Engineer: The target is cell division protein ZapA from Cryptobacteroides: MKRIITVPTLGGIYKFTADSPEDEEIIRKVAKAVNSKSEGLKKMYPGKTEAEISRMIALNEGIKAARMQKLLESIEDEVGIMQKELESYLDNIVKI

The starting nanobody, numbered sequentially like the target, is: EVQLVESGGGLVQAGGSLRLSCVASGISISDDLLAWYRQPPGNERDWVATIYGSYIDYADSVKGRFTVSRDNAKNTLYLQMNSLEPEDTATYYCWDDDNKIWGQGTLVTVSS

Analyst: All structures and outcomes here are a model's predictions, plausible but untested by experiment.

Engineer: The first step is Asp98→Leu, in the binder's CDR3. What happens?

Analyst: Predicted binding is reduced. Asp98 forms a salt bridge with the target's Lys37, which uncharged leucine cannot do. That loss may be the cause, though the variant has no reliable pose to confirm it.

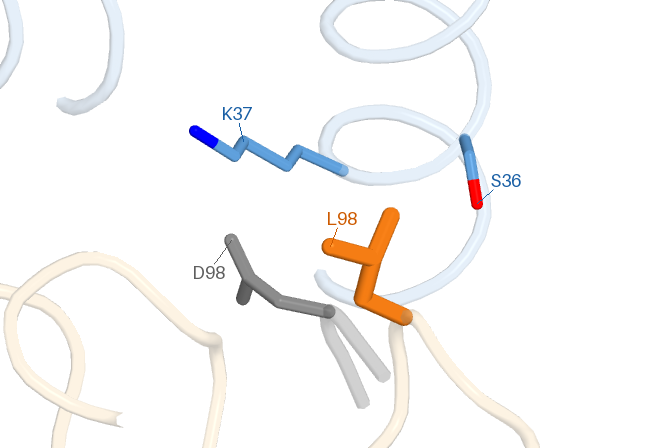
Asp98→Leu beside Ser36 and Lys37, with the old side chain gray, the new one orange and target residues blue. Here and below, any dashes link polar atoms that lie close in one sampled model; the text counts only contacts that most of the models share.

Engineer: Back on the starting design, what about Asp31→Glu and Ala35→Val in CDR1, with Tyr52→Phe in CDR2?

Analyst: Together they reduce predicted binding. Originally Asp31 rests against the target's Lys64, Ala35 against Met44, and Tyr52 among Lys37, Leu41, Met56, Ile57 and Asn60. The edits enlarge two side chains and remove a hydroxyl, but the resulting placement is too uncertain to blame any one.

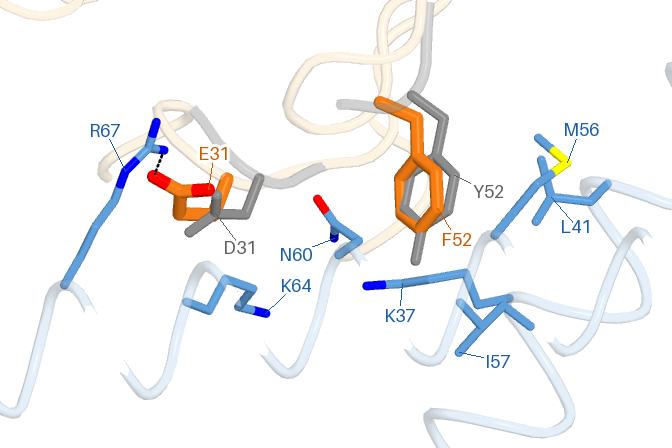
Tyr52→Phe and Asp31→Glu, with target residues including Lys37, Leu41, Asn60 and Lys64.

Engineer: And Leu33→Trp, Thr50→Phe and Asp98→Gln?

Analyst: Predicted binding is reduced, with no trustworthy pose. The binder's Leu33 lies against the target's Gly40, Leu41 and Met44, and Thr50 against Met44 and Tyr45. Large rings might crowd that patch, while glutamine gives up the charge that pairs with Lys37.

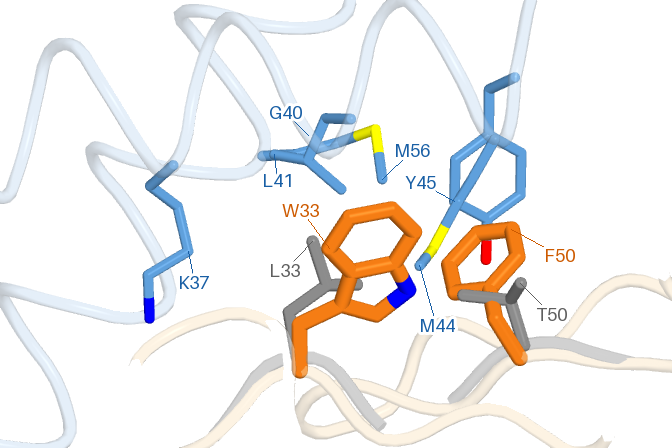
Leu33→Trp and Thr50→Phe laid onto the earlier pose, near the target's Gly40, Leu41, Met44 and Tyr45.

Engineer: How do Leu33→Gln, Thr50→Ala and Gly53→Gln fare?

Analyst: They reduce predicted binding, and the model cannot place the variant with confidence. The binder's Gly53 only grazes the target's Asn60, so it has little contact to lose. A polar residue at 33 and a smaller one at 50 could leave the target's Met44 poorly covered.

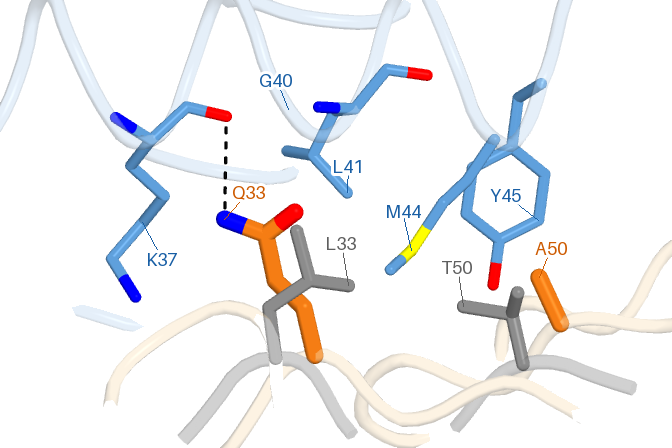
Leu33→Gln and Thr50→Ala, with the target's Gly40, Leu41, Met44 and Tyr45.

Engineer: Suppose Leu33→Gln comes with Tyr55→Arg and Asp98→Gly.

Analyst: Predicted binding is again reduced, so the starting design remains the running best. The edits replace nonpolar contacts with the target's Leu41 and Met44, swap the ring against Met56 for a charge, and remove Lys37's partner. Without a dependable pose, any of these could matter.

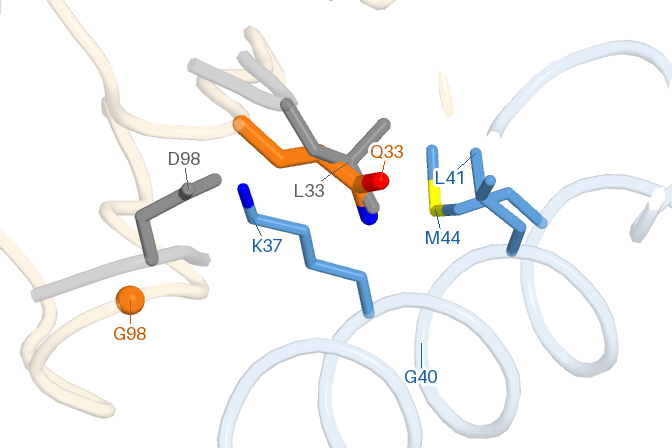
Leu33→Gln and Asp98→Gly, with the target's Lys37, Gly40, Leu41 and Met44.

Engineer: What comes of Gly53→Glu, Ser54→Ala and Tyr55→Leu, all in CDR2?

Analyst: Predicted binding is improved, and all three carry forward into the running best. Gly53 and Ser54 only brushed the target's Asn60. Now Glu53 lies along Asn60 and Lys64 and forms a salt bridge with Arg67, Ala54 meets Ile63, and Leu55 keeps the tyrosine's contact with Met56. The backbone at 54 and 55 hydrogen-bonds to Asn60.

Elsewhere, the binder's Tyr52 and Asp57 gain hydrogen bonds to Glu61 and Tyr45 respectively, while Asp31 leaves Lys64. The loop seems to fit the helix better, though the credit belongs to the set.

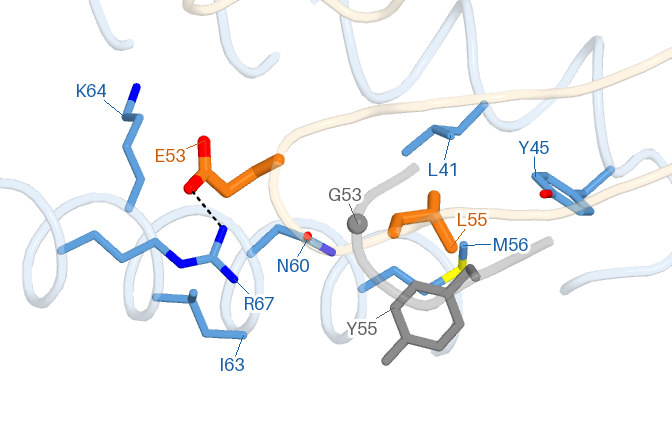
Tyr55→Leu and Gly53→Glu, with the target's Met56, Asn60, Lys64 and Arg67.

Engineer: Building on that, what does Ala54→Tyr do?

Analyst: It reduces predicted binding. Tyrosine keeps the backbone bond to the target's Asn60 and the contact with Ile63, and also reaches Lys64 and Arg67. However, the binder's Glu53 loses contact with Asn60, and Thr50 with Met44. The ring may shift the fit, costing more than it adds.

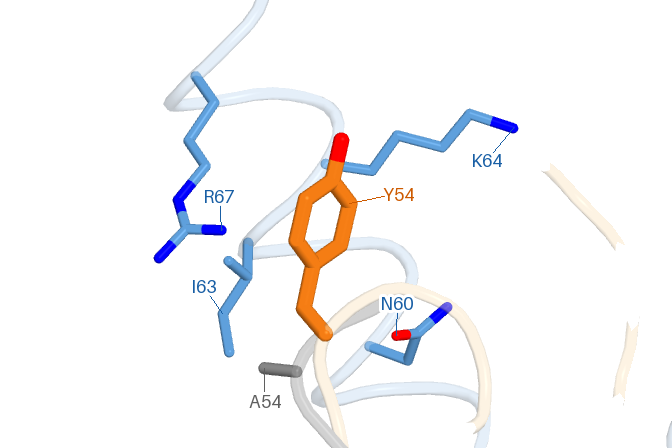
Ala54→Tyr beside the target's Asn60, Ile63, Lys64 and Arg67.

Engineer: What about Asp97→Asn in CDR3?

Analyst: This edit improves predicted binding and joins the running best. Aspartate hardly reaches the target's Ser36 and Gly40, whereas asparagine hydrogen-bonds to Ser36 at both side chain and backbone. An amide can donate a hydrogen bond where a carboxylate only accepts, which probably helps. The binder's Lys100 also bonds to Ser36, although Asp57 lies less closely against Tyr45.

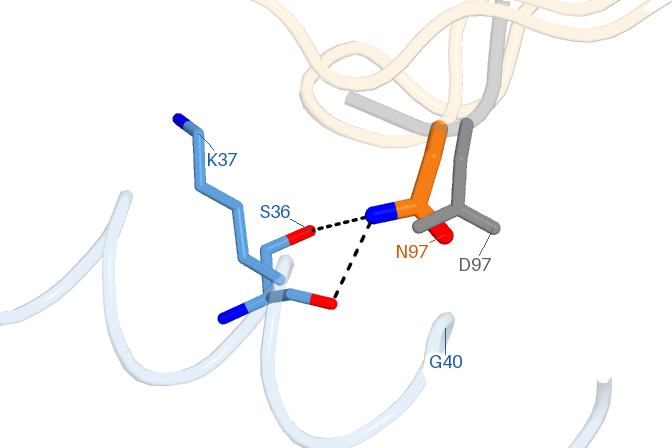
Asp97→Asn near the target's Ser36, Lys37 and Gly40.

Engineer: Does Glu53→Asp make a difference?

Analyst: Yes, predicted binding is reduced. The shorter acid still touches the target's Lys64, but loses the salt bridge with Arg67 and sits near the negative Glu61. Glutamate's extra length apparently carries the charge to a better place.

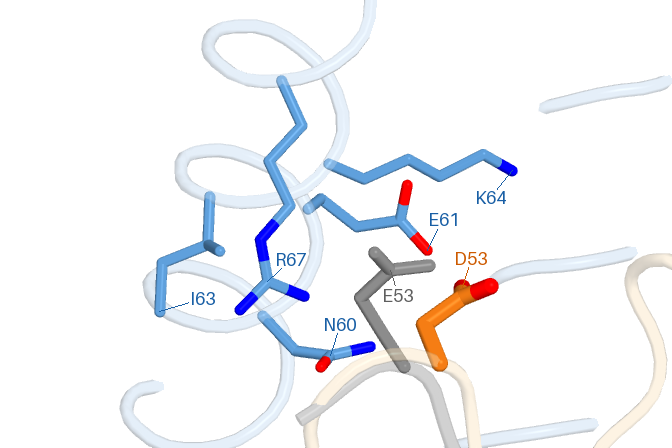
Glu53→Asp among the target's Asn60, Glu61, Lys64 and Arg67.

Engineer: And Asn97→Arg?

Analyst: Predicted binding is sharply reduced. The compact amide that bonds to the target's Ser36 becomes a long, positive side chain in the neighbourhood of Lys37 and Lys43. Crowding or repulsion is plausible, but no credible pose emerges to distinguish them.

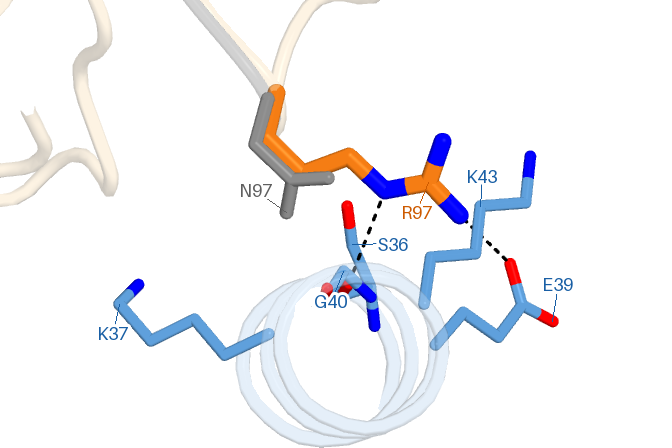
Asn97→Arg with the target's Ser36, Lys37, Glu39, Gly40 and Lys43.

Engineer: The next step combines Thr50→Arg, Tyr52→Phe and Asn97→His.

Analyst: That greatly reduces predicted binding and leaves the pose unresolved. Arginine puts a bulky charge where threonine touched the target's Met44, phenylalanine lacks the hydroxyl for bonding to Glu61, and histidine replaces the amide at Ser36. Their separate costs are unknown.

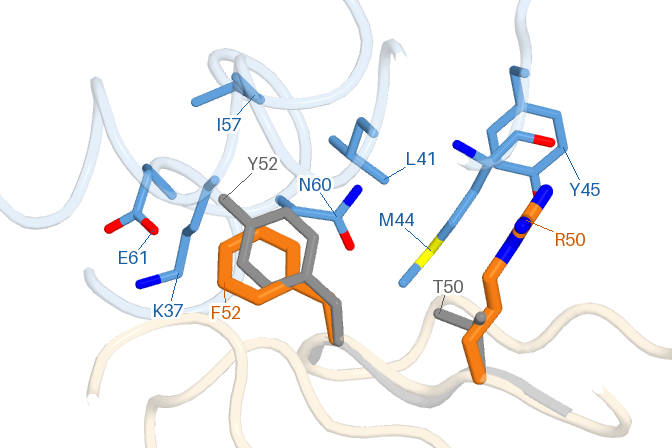
Tyr52→Phe and Thr50→Arg laid onto the earlier pose, with target residues including Leu41, Met44, Tyr45 and Glu61.

Engineer: How about Asp98→Glu?

Analyst: Predicted binding is essentially unchanged, and the running best keeps aspartate. Both acids lie against the target's Lys37 and form the salt bridge. Glutamate adds a hydrogen bond to Ser36 without evident benefit. Given the earlier result with leucine, charge seems to matter more than length here.

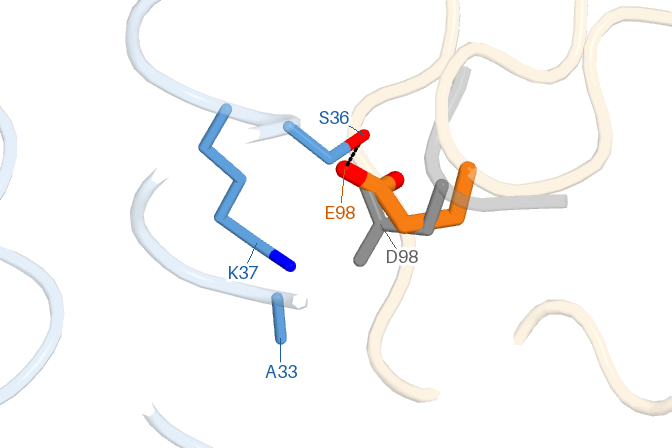
Asp98→Glu beside the target's Ala33, Ser36 and Lys37.

Engineer: What follows from Asp31→Ser, Ala54→Val and Asp57→Gly?

Analyst: The combination reduces predicted binding. Position 31 loses its backbone hydrogen bond to the target's Lys37, and Gly57 cannot reproduce aspartate's bond to Tyr45. Val54 retains alanine's contacts with Asn60 and Ile63. The lost bonds are a reasonable explanation, but valine's added bulk cannot be ruled out.

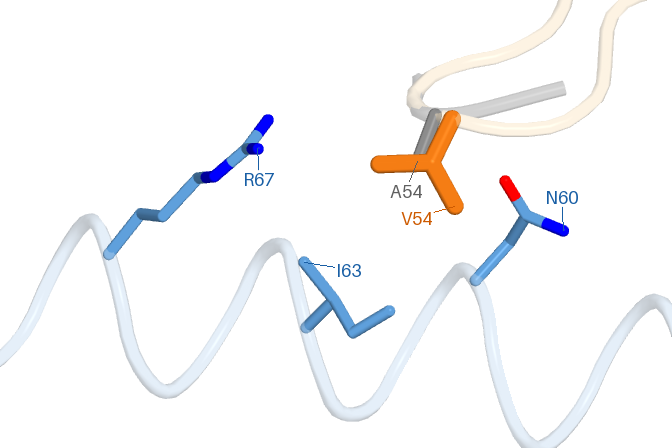
Ala54→Val near the target's Asn60, Ile63 and Arg67.

Engineer: And Lys100→Asn, in CDR3?

Analyst: It leaves predicted binding about the same and is not kept. Lysine's hydrogen bond to the target's Ser36 disappears, and asparagine finds no lasting partner, while the binder's Trp95 gains contact with Met44. The lysine's bond may be worth little.

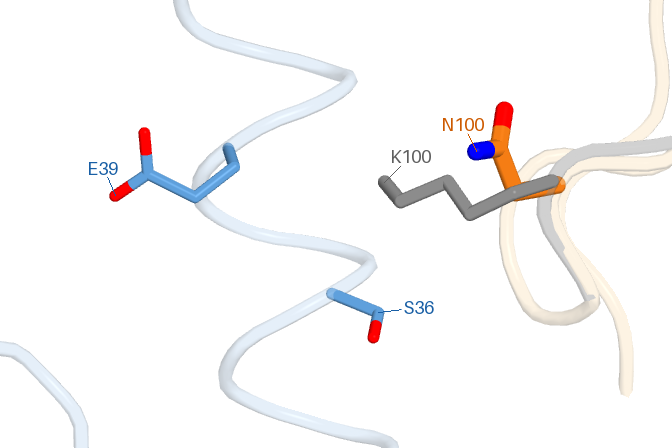
Lys100→Asn with the target's Ser36 and Glu39.

Engineer: What happens with Tyr52→Trp, Glu53→Gly and Asn97→Asp?

Analyst: Predicted binding is roughly unchanged, so the running best stands. The two reversions give up the salt bridge to the target's Arg67 and the hydrogen bonds to Ser36. Trp52 covers the same Lys37, Leu41, Ile57 and Asn60 as tyrosine, trades the Glu61 hydrogen bond for packing, and adds a backbone bond to Asn60. The binder also gains contacts with Met44 and Tyr45. These gains may offset the losses, but tryptophan is not tested alone.

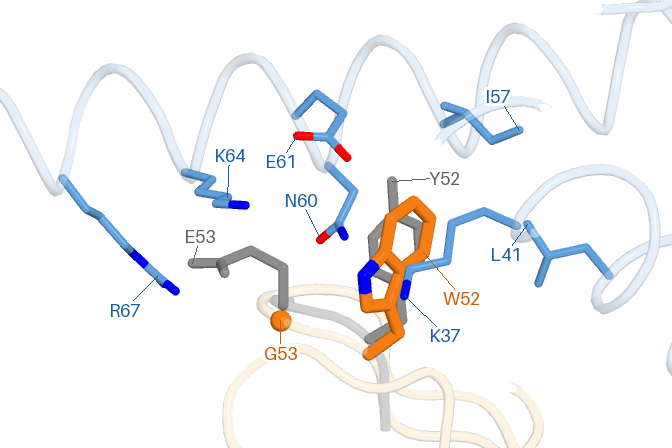
Tyr52→Trp and Glu53→Gly, with target residues including Leu41, Ile57, Asn60, Glu61 and Arg67.

Engineer: What about reversing a charge with Glu53→Lys?

Analyst: Predicted binding is reduced by a wide margin. Lysine forms a salt bridge with the target's Glu61, but loses the one with Arg67 and lies against the positive Lys64. The binder's Asp98 also loses its packing against Lys37. A new salt bridge seemingly cannot make up for unsuitable neighbouring charges.

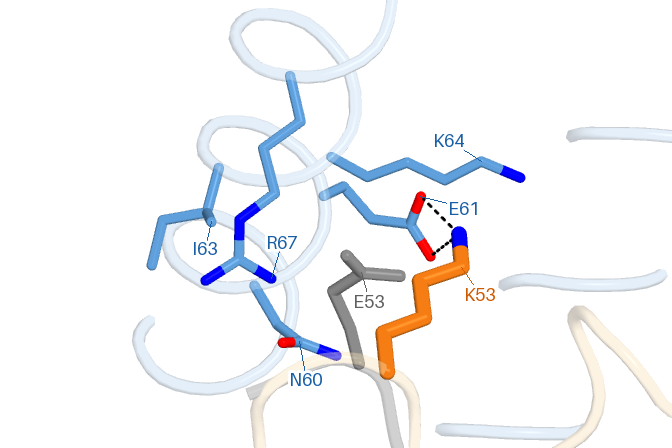
Glu53→Lys among the target's Asn60, Glu61, Lys64 and Arg67.

Engineer: And Glu53→Gly with Ala54→Ser and Asn97→Asp?

Analyst: Predicted binding is heavily reduced. The Arg67 salt bridge and Asn97's bonds to Ser36 are lost. Ser54 hydrogen-bonds to the target's Arg67 but gives up Ile63, and the binder's Leu55 loses its backbone bond to Asn60. The reversions at 53 and 97 were tolerated alongside Trp52 and Ala54, which suggests that tryptophan compensates, that serine is costly, or both.

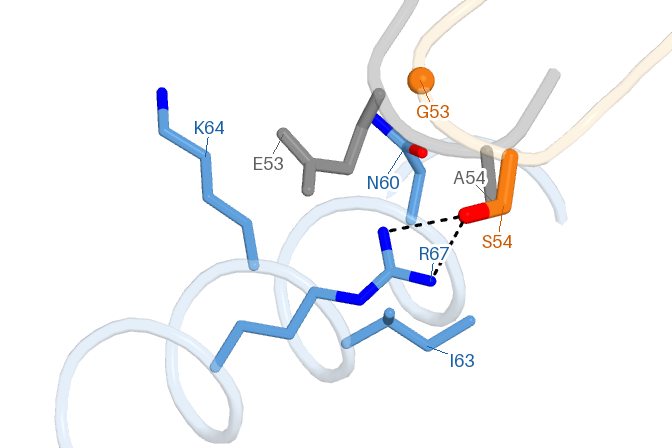
Ala54→Ser and Glu53→Gly, with the target's Asn60, Ile63, Lys64 and Arg67.

Engineer: How does Lys100→Ser compare with the running best?

Analyst: Predicted binding is practically unchanged, and lysine stays. Like asparagine, serine drops the bond to the target's Ser36 and makes no persistent contact, supporting the idea that this position contributes little.

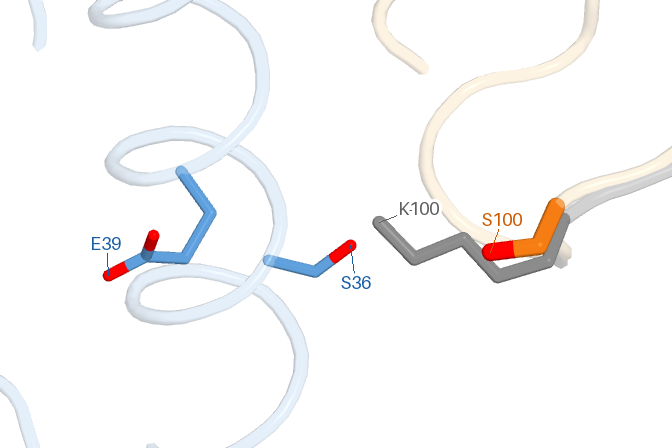
Lys100→Ser with the target's Ser36 and Glu39.

Engineer: What does Thr50→Val do, in CDR2?

Analyst: It improves predicted binding and is carried forward. Valine has nearly threonine's shape, with a methyl replacing the hydroxyl, and both touch the target's Met44. The binder's framework residues Tyr37 and Trp47 now close against that methionine too, while Leu33 loses contact with Gly40. A more hydrophobic cradle for Met44 probably explains the gain.

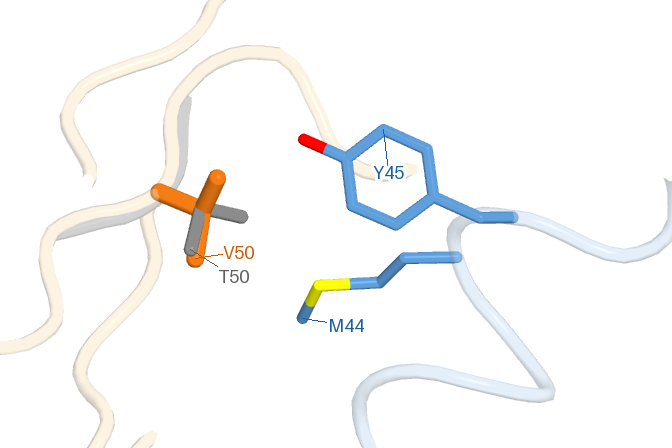
Thr50→Val beside the target's Met44 and Tyr45.

Engineer: Which design is best overall?

Analyst: The one carrying Thr50→Val, Gly53→Glu, Ser54→Ala, Tyr55→Leu and Asp97→Asn. Its predicted binding is greatly improved over the start, and its interface is modelled with confidence.

Its sequence is: EVQLVESGGGLVQAGGSLRLSCVASGISISDDLLAWYRQPPGNERDWVAVIYEALIDYADSVKGRFTVSRDNAKNTLYLQMNSLEPEDTATYYCWDNDNKIWGQGTLVTVSS

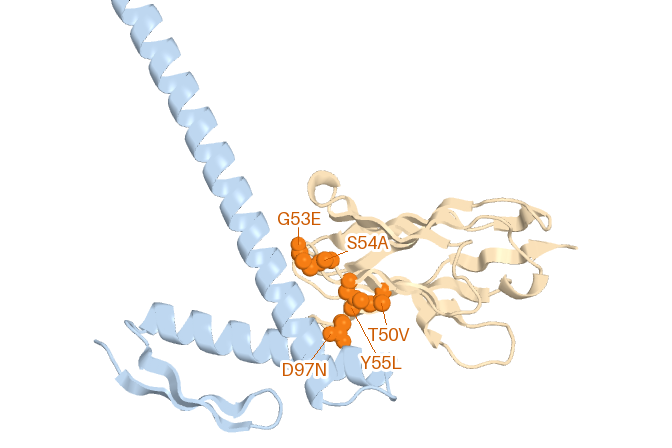
The whole final complex, with the target pale blue, the binder pale orange and side chains that differ from the start as orange spheres.

Engineer: So what does this target want from a binder?

Analyst: The predictions favor nonpolar cover for the target's Met44, supplied by the binder's Leu33, Tyr37, Trp47 and Val50, and an aromatic residue at 52 against Leu41 and Ile57. Tyrosine serves there, and tryptophan may too. Small Ala54 and Leu55 meet Ile63 and Met56 while their backbone bonds to Asn60.

Around that core, they favor glutamate at binder position 53 to reach the target's Arg67, either acid at 98 for Lys37, and asparagine at 97 for Ser36. The binder's Asp31 and Asp57 supply hydrogen bonds to Lys37 and Tyr45, while position 100 looks tolerant.

They disfavor a positive charge at binder positions 53 or 97, a shorter acid at 53, a large ring at 54 and leucine at 98. Bulky or more polar replacements at 33 and 50, and phenylalanine at 52, also look risky, though that evidence comes only from combined edits.